Student: This site has a phenylalanine on a loop, just past the end of a strand. It belongs to a VRR-NUC domain protein from Bacillota, and the binder is a 65-residue minibinder.

The target sequence is MVEQEKKVEKAMVRMLWNLGCESYKFVSPNCRGVPDRLFITEEGKVFFAELKTIKGRLSSLQENQIKKLKALKQEVYVIYGMEGVRKFVEDFQNNRLSGTEYR

The starting binder is MLSPEEIRLRRALRRRMIAILRRGPAPGQTFESQVRSLTAINEARNAEEMRRVEEEIERDFPAPQ

Predicted structure:
Amino acid sequence: MVEQEKKVEKAMVRMLWNLGCESYKFVSPNCRGVPDRLFITEEGKVFFAELKTIKGRLSSLQENQIKKLKALKQEVYVIYGMEGVRKFVEDFQNNRLSGTEYR
Amino acid sequence: MLSPEEIRLRRALRRRMIAILRRGPAPGQTFESQVRSLTAINEARNAEEMRRVEEEIERDFPAPQ
Repeated sequence: MVEQEKKVEKAMVRMLWNLGCESYKFVSPNCRGVPDRLFITEEGKVFFAELKTIKGRLSSLQENQIKKLKALKQEVYVIYGMEGVRKFVEDFQNNRLSGTEYR
Repeated sequence: MLSPEEIRLRRALRRRMIAILRRGPAPGQTFESQVRSLTAINEARNAEEMRRVEEEIERDFPAPQ
């Protein structure tokens, strides 16, 4: 599970890097359930991303933290598996990102 | 419509704020207060507004240097 999740994460980071995005591992020692990564786009926008395997799921802490982030006007996405990554990147490239989950 | 210089400035502000977020909230801060600063960066429309946001970030989240 962890190894496949790392593959999904690596693919997303690489593909968005090729599109001009920087990525940072987000770690907050005093805040649980925060998404794993932040991306900065070429235009300077930030979004949070949680990477899961296709069979992965959010914990209740993660769900709660995502709701808080969205209430603070942040873009947050949860991306499941390699197909989720491909769909996300396609929508990103065509400026049609919507919703929260990509499967 | 942002100039190339304004885009670079916004990215620099975001990198700084991300570094602050990765340290975690200091005493008297919350995660939510740090995220509000990201929203302020997103809403800044020009270099003048970005400099104001930068000053607020430096005041609210002083570097641990």

How does the binder meet that phenylalanine?

Tutor: That is target F26, and binder L21 and R22 rest against it from helix 1. Helix 2 lies along target L69, L72 and K73. All structures and binding effects here come from computational prediction, with no laboratory measurement behind them. Each variant is compared with the incumbent, the best design so far.

Student: Imagine the starting binder with only F31V changed. How does its affinity compare?

Tutor: Predicted affinity is lower. Binder F31, on helix 2, nestles against target C31, V34 and L69, and with valine the binder has no reliable placement. Valine is still hydrophobic, but its short, branched side chain probably cannot reach across this patch.

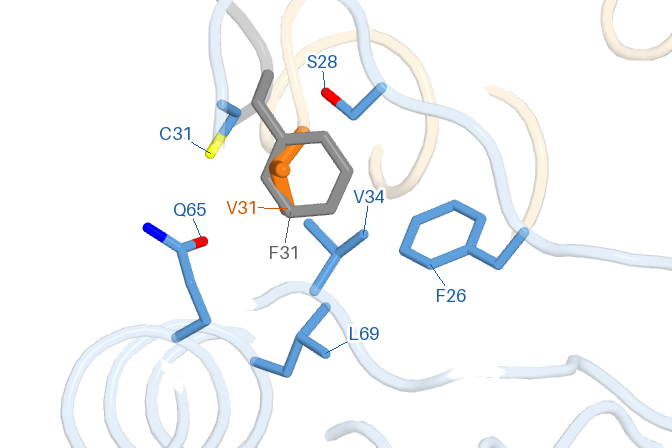
F31V is shown with the old side chain gray, the new one orange, and target residues including C31, V34 and L69 blue. In every panel, a dashed line is a polar contact in that particular model; the description keeps to bonds found in a majority of the models.

Student: A quick check on L21R: gain, loss or wash?

Tutor: A large predicted loss. Binder L21 lies against the ring of target F26, whereas the arginine variant has no dependable docked position. The likely cost is putting a charged group, which needs water or a polar partner, against a nonpolar surface.

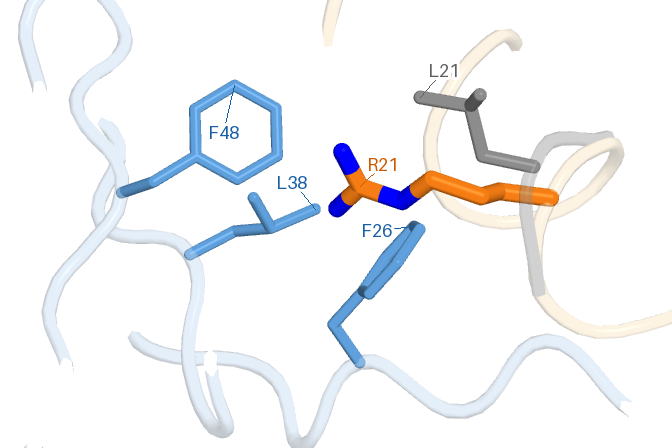
L21R is laid onto the earlier design's pose beside target F26, L38 and F48.

Student: True or false: R23I costs some binding.

Tutor: False; binding is predicted to hold about level. Binder R23, on helix 1, has no consistent target partner, and isoleucine only grazes target S28. The position seems too peripheral for this substitution to matter, and it is not kept.

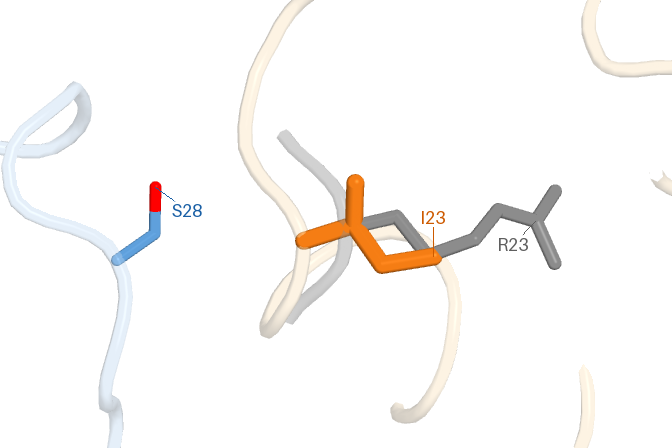
R23I is shown beside target S28.

Student: Does T39P improve binding?

Tutor: No, it is a predicted regression. Binder T39, on helix 2, hydrogen-bonds to target Q74 and the backbone of L72 while touching K73. With proline, the binding arrangement is uncertain. Proline lacks the hydroxyl and tends to distort helices, and either could contribute.

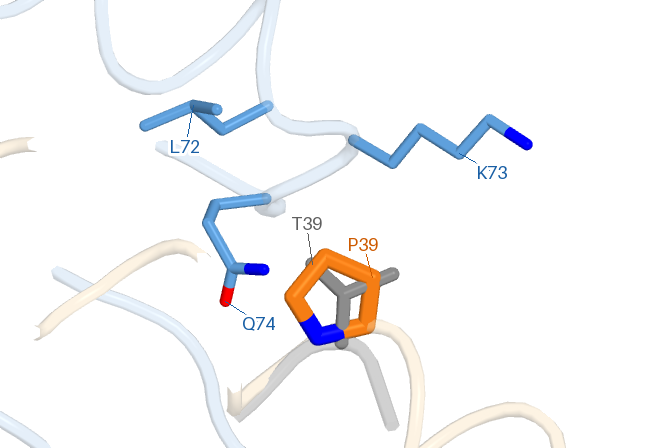
T39P is shown with target L72, K73 and Q74.

Student: True or false: with E43K, the binder no longer binds as well as the incumbent.

Tutor: True, it is expected to bind less well. Binder E43, on helix 2, forms a salt bridge with target K73. The lysine variant cannot be placed with confidence, plausibly because an attractive pair becomes two neighbouring positive charges.

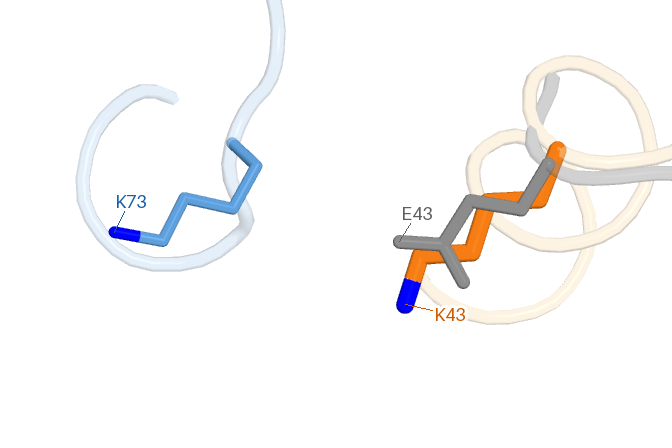
Binder substitution E43K is shown beside target K73.

Student: Is there any binding benefit from F31I?

Tutor: None; it is a predicted liability. The phenylalanine's contacts with target C31, V34 and L69 again give way to an uncertain complex. Isoleucine is larger than valine but also branches near the backbone, which suggests that hydrophobicity cannot make up for reach or shape here.

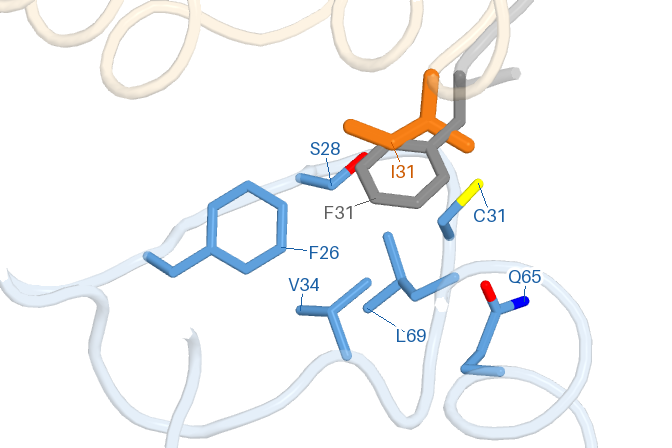
F31I is shown among target residues including F26, C31, V34 and L69.

Student: Suppose the only substitution is I18M. How does affinity compare?

Tutor: It is computed to be lower. Binder I18, on helix 1, fits against Y24, L38 and I40 on the target's strands. Methionine yields no trustworthy binding geometry. Its longer, more flexible chain may fit this surface less snugly than compact isoleucine does.

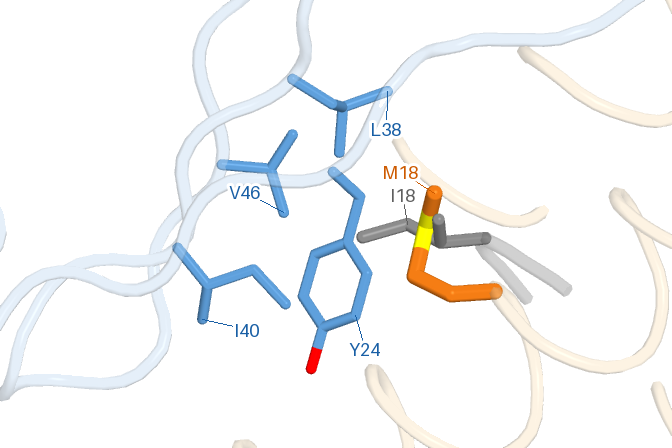
I18M is shown with target Y24, L38, I40 and V46.

Student: Is R36D a gain, a loss or a wash?

Tutor: A predicted loss. Binder R36, on helix 2, merely brushes target L72, yet aspartate leaves the docking unresolved. So faint a contact does not explain the result.

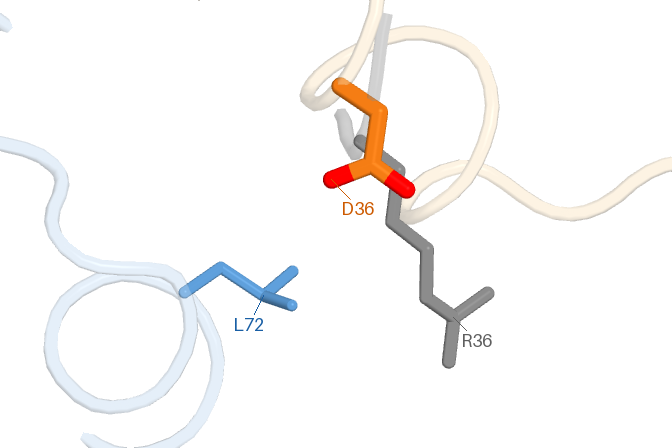
R36D is shown beside target L72.

Student: True or false: T39E gives up some binding.

Tutor: True, the prediction is weaker binding. Threonine's hydrogen bonds to target L72 and Q74 have no clear replacement, since this variant's placement is doubtful. Glutamate is longer and normally cannot donate a side-chain hydrogen bond. Together with proline, it points to a preference for a small side chain bearing a hydroxyl.

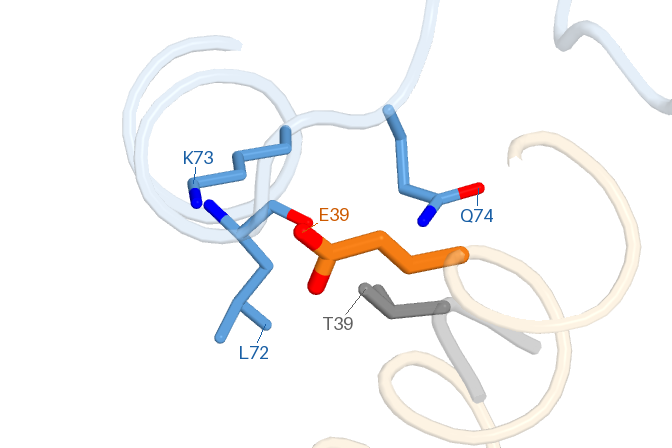
T39E is shown with target L72, K73 and Q74.

Student: Does binder L38Q represent an improvement?

Tutor: No, modelled binding gets worse. Binder L38, on helix 2, leans on target F48, and with glutamine no convincing complex emerges. A polar amide is probably a poor trade for leucine against that ring. The starting design remains the incumbent.

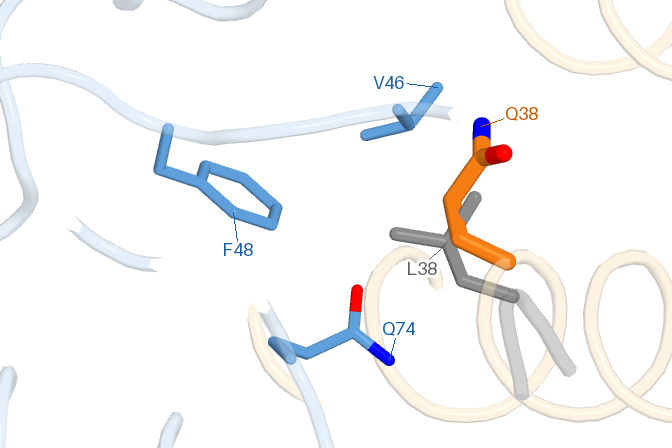
Binder substitution L38Q is shown with target V46, F48 and Q74.

Student: True or false: N42Q leaves the binder weaker than the incumbent.

Tutor: False; it is predicted to bind better. Binder N42, on helix 2, scarcely reaches target Q74, while glutamine hydrogen-bonds to it. One extra methylene apparently brings the same amide chemistry within range. Binder P25, in a loop, also gains contact with target C31. N42Q is carried forward in the new incumbent.

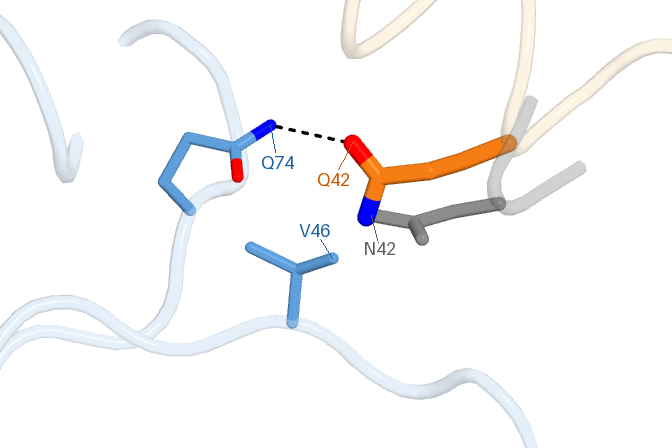
N42Q is shown with target V46 and Q74.

Student: Any binding benefit from R14A?

Tutor: Yes, a large predicted benefit. Binder R14, on helix 1, hydrogen-bonds to the backbone of target G44 and touches G44 and V46. Alanine sits against target I40 instead. Nearby, binder I7 gains contact with target E43, and binder R10 hydrogen-bonds to that residue's backbone and meets target G44. Binder R22 and P25 lose contacts with target Y24 and N30, respectively.

Removing the bulky arginine may let helix 1 settle better against the target, which would outweigh the lost hydrogen bond. The incumbent now carries R14A/N42Q.

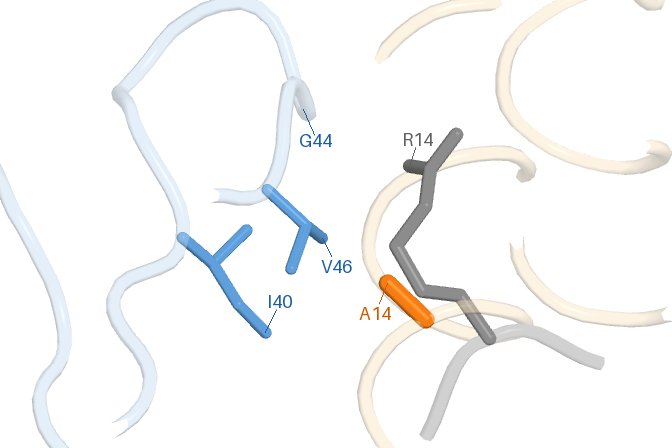
R14A is shown with target I40, G44 and V46.

Student: Picture that incumbent with F31R added. How does its affinity compare?

Tutor: Predicted affinity is comparable. Binder F31 now contacts target F26, C31, V34 and L69, and arginine trades those for a hydrogen bond to target S28. Binder L21 loses its backbone hydrogen bond to S28, and binder R22 loses contact with F26.

Arginine's length and new polar bond may compensate in a way valine and isoleucine cannot. However, those two belong to the starting background, so the present incumbent could simply be more tolerant. F31 stays.

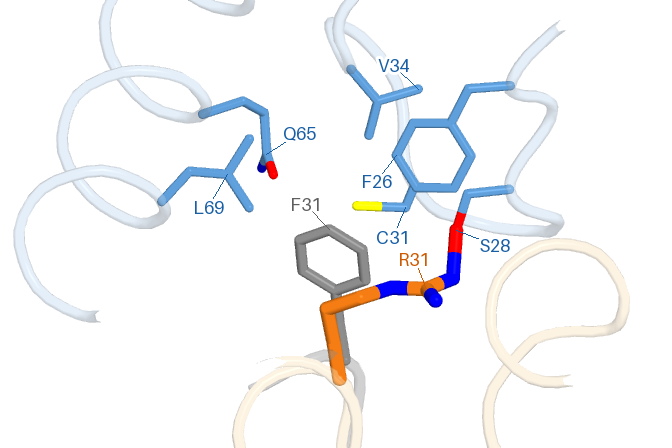
F31R is shown among target residues including F26, S28, C31 and L69.

Student: And R22M: gain, loss or wash?

Tutor: A predicted wash. Binder R22 hydrogen-bonds to the backbone of target K25 and lies against F26. Methionine keeps only the F26 contact, suggesting that the nonpolar stretch of the side chain does much of the work. The incumbent is unchanged.

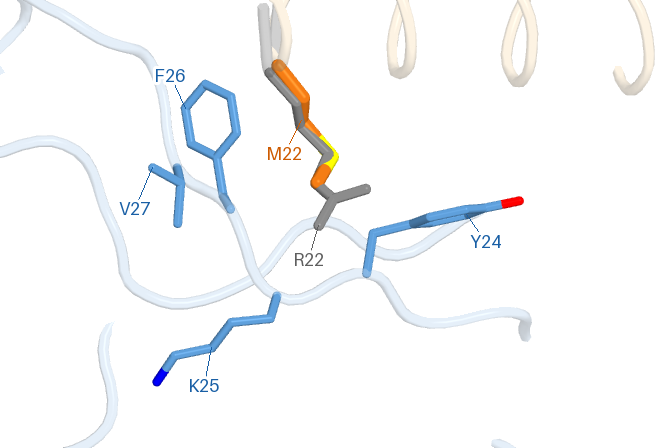
R22M is shown with target Y24, K25, F26 and V27.

Student: True or false: L21M costs the binder some binding.

Tutor: False; binding is expected to be retained. Leucine touches target F26 and makes a backbone hydrogen bond to S28, while methionine touches target F26 and F48 without that bond. Binder R10 gains a hydrogen bond to the target G44 backbone and binder F31 meets S28, but binder R11 lets go of target E42.

Set beside L21R, this suggests that the position accepts some change of shape if it stays nonpolar. With no net gain, L21 stays.

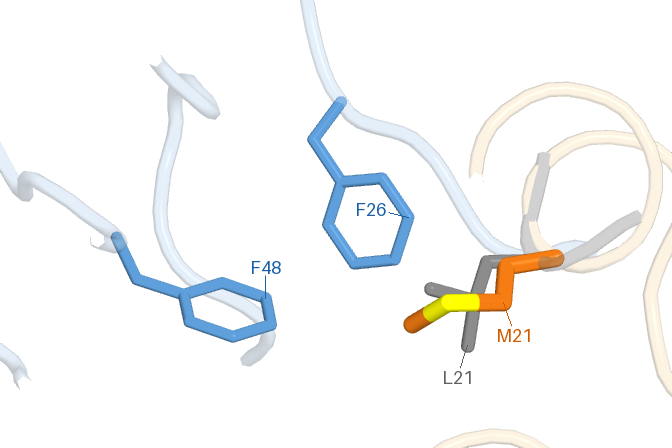
L21M is shown with target F26 and F48.

Student: Is R11F an improvement?

Tutor: No, a computed regression. Binder R11, on helix 1, forms a salt bridge with target E22 and hydrogen-bonds to the backbone of E42. Phenylalanine rests against target E22, I40 and G44 but can make neither polar interaction. Binder A14 also loses target I40, and binder R15 gains a hydrogen bond to target Y24 while losing its packing against E22. The ring's contacts apparently fail to repay the lost charge pairing at this acidic patch, so R11 stays.

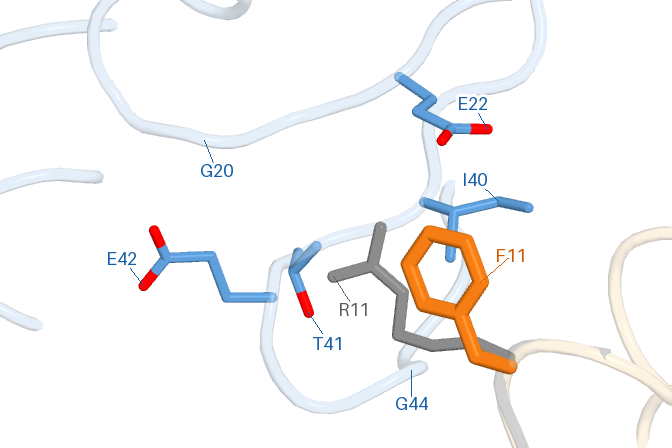
R11F is shown among target residues including E22, I40, E42 and G44.

Student: True or false: with F61N, the binder falls short of the incumbent.

Tutor: False; it is predicted to bind about as well. Neither residue at this binder loop position keeps in touch with the target. Elsewhere, binder F31 and R36 gain contacts with target Q65 and L72, respectively, and binder L21 loses its backbone hydrogen bond to target S28. These indirect shifts bring no evident advantage, and the substitution is not kept.

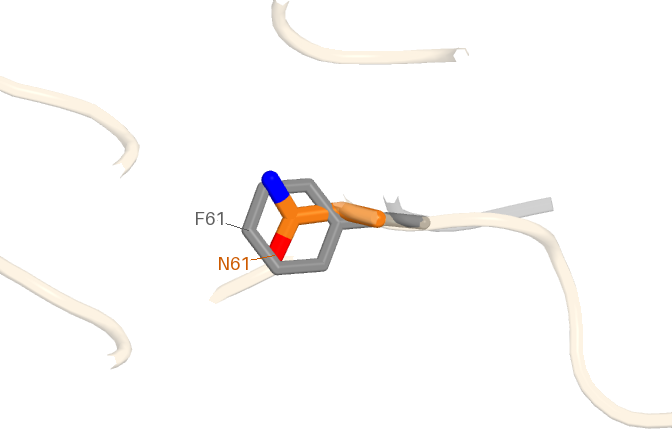
F61N is shown with no target residue near enough to draw.

Student: Which design is best overall?

Tutor: R14A/N42Q, which has a confidently modelled interface and is predicted to bind far better than the start. In this complex, binder Q42 hydrogen-bonds to the backbones of target G44 and V46 rather than to Q74, so a residue's partners can change as the design changes around it.

Its sequence is MLSPEEIRLRRALARRMIAILRRGPAPGQTFESQVRSLTAIQEARNAEEMRRVEEEIERDFPAPQ

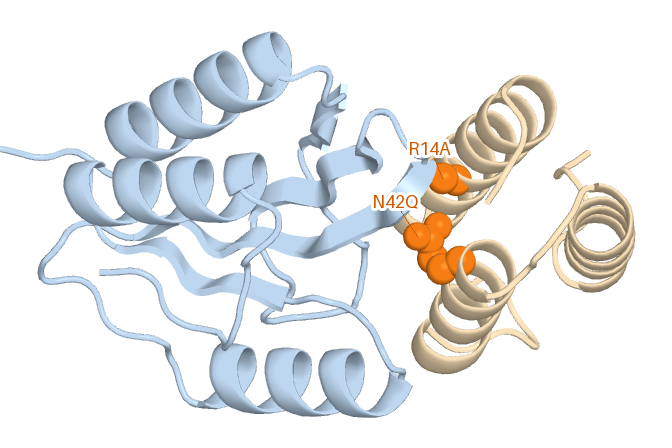
The whole final complex has the target in pale blue, the binder in pale orange, and the R14A/N42Q side chains as orange spheres.

Student: What does this target want from a binder?

Tutor: The predictions favor a nonpolar centre. That means isoleucine at binder position 18 against target Y24, L38 and I40, leucine or methionine at 21 against target F26, and leucine at 38 against target F48. Binder position 22 accepts arginine or methionine. Position 31 suits phenylalanine, with arginine tolerated in the improved design.

Around that centre, they favor matched polar partners: binder R11 with target E22, binder E43 with target K73, and binder T39 with target L72 and Q74. The predicted gains come from adjusting size, with a small alanine at binder position 14 and a longer amide at 42.

On the binder, they argue against arginine at 21, glutamine at 38, methionine at 18, and valine or isoleucine at 31. They also disfavor proline or glutamate at 39, charge reversal at 36 or 43, and exchanging the salt bridge at 11 for an aromatic ring.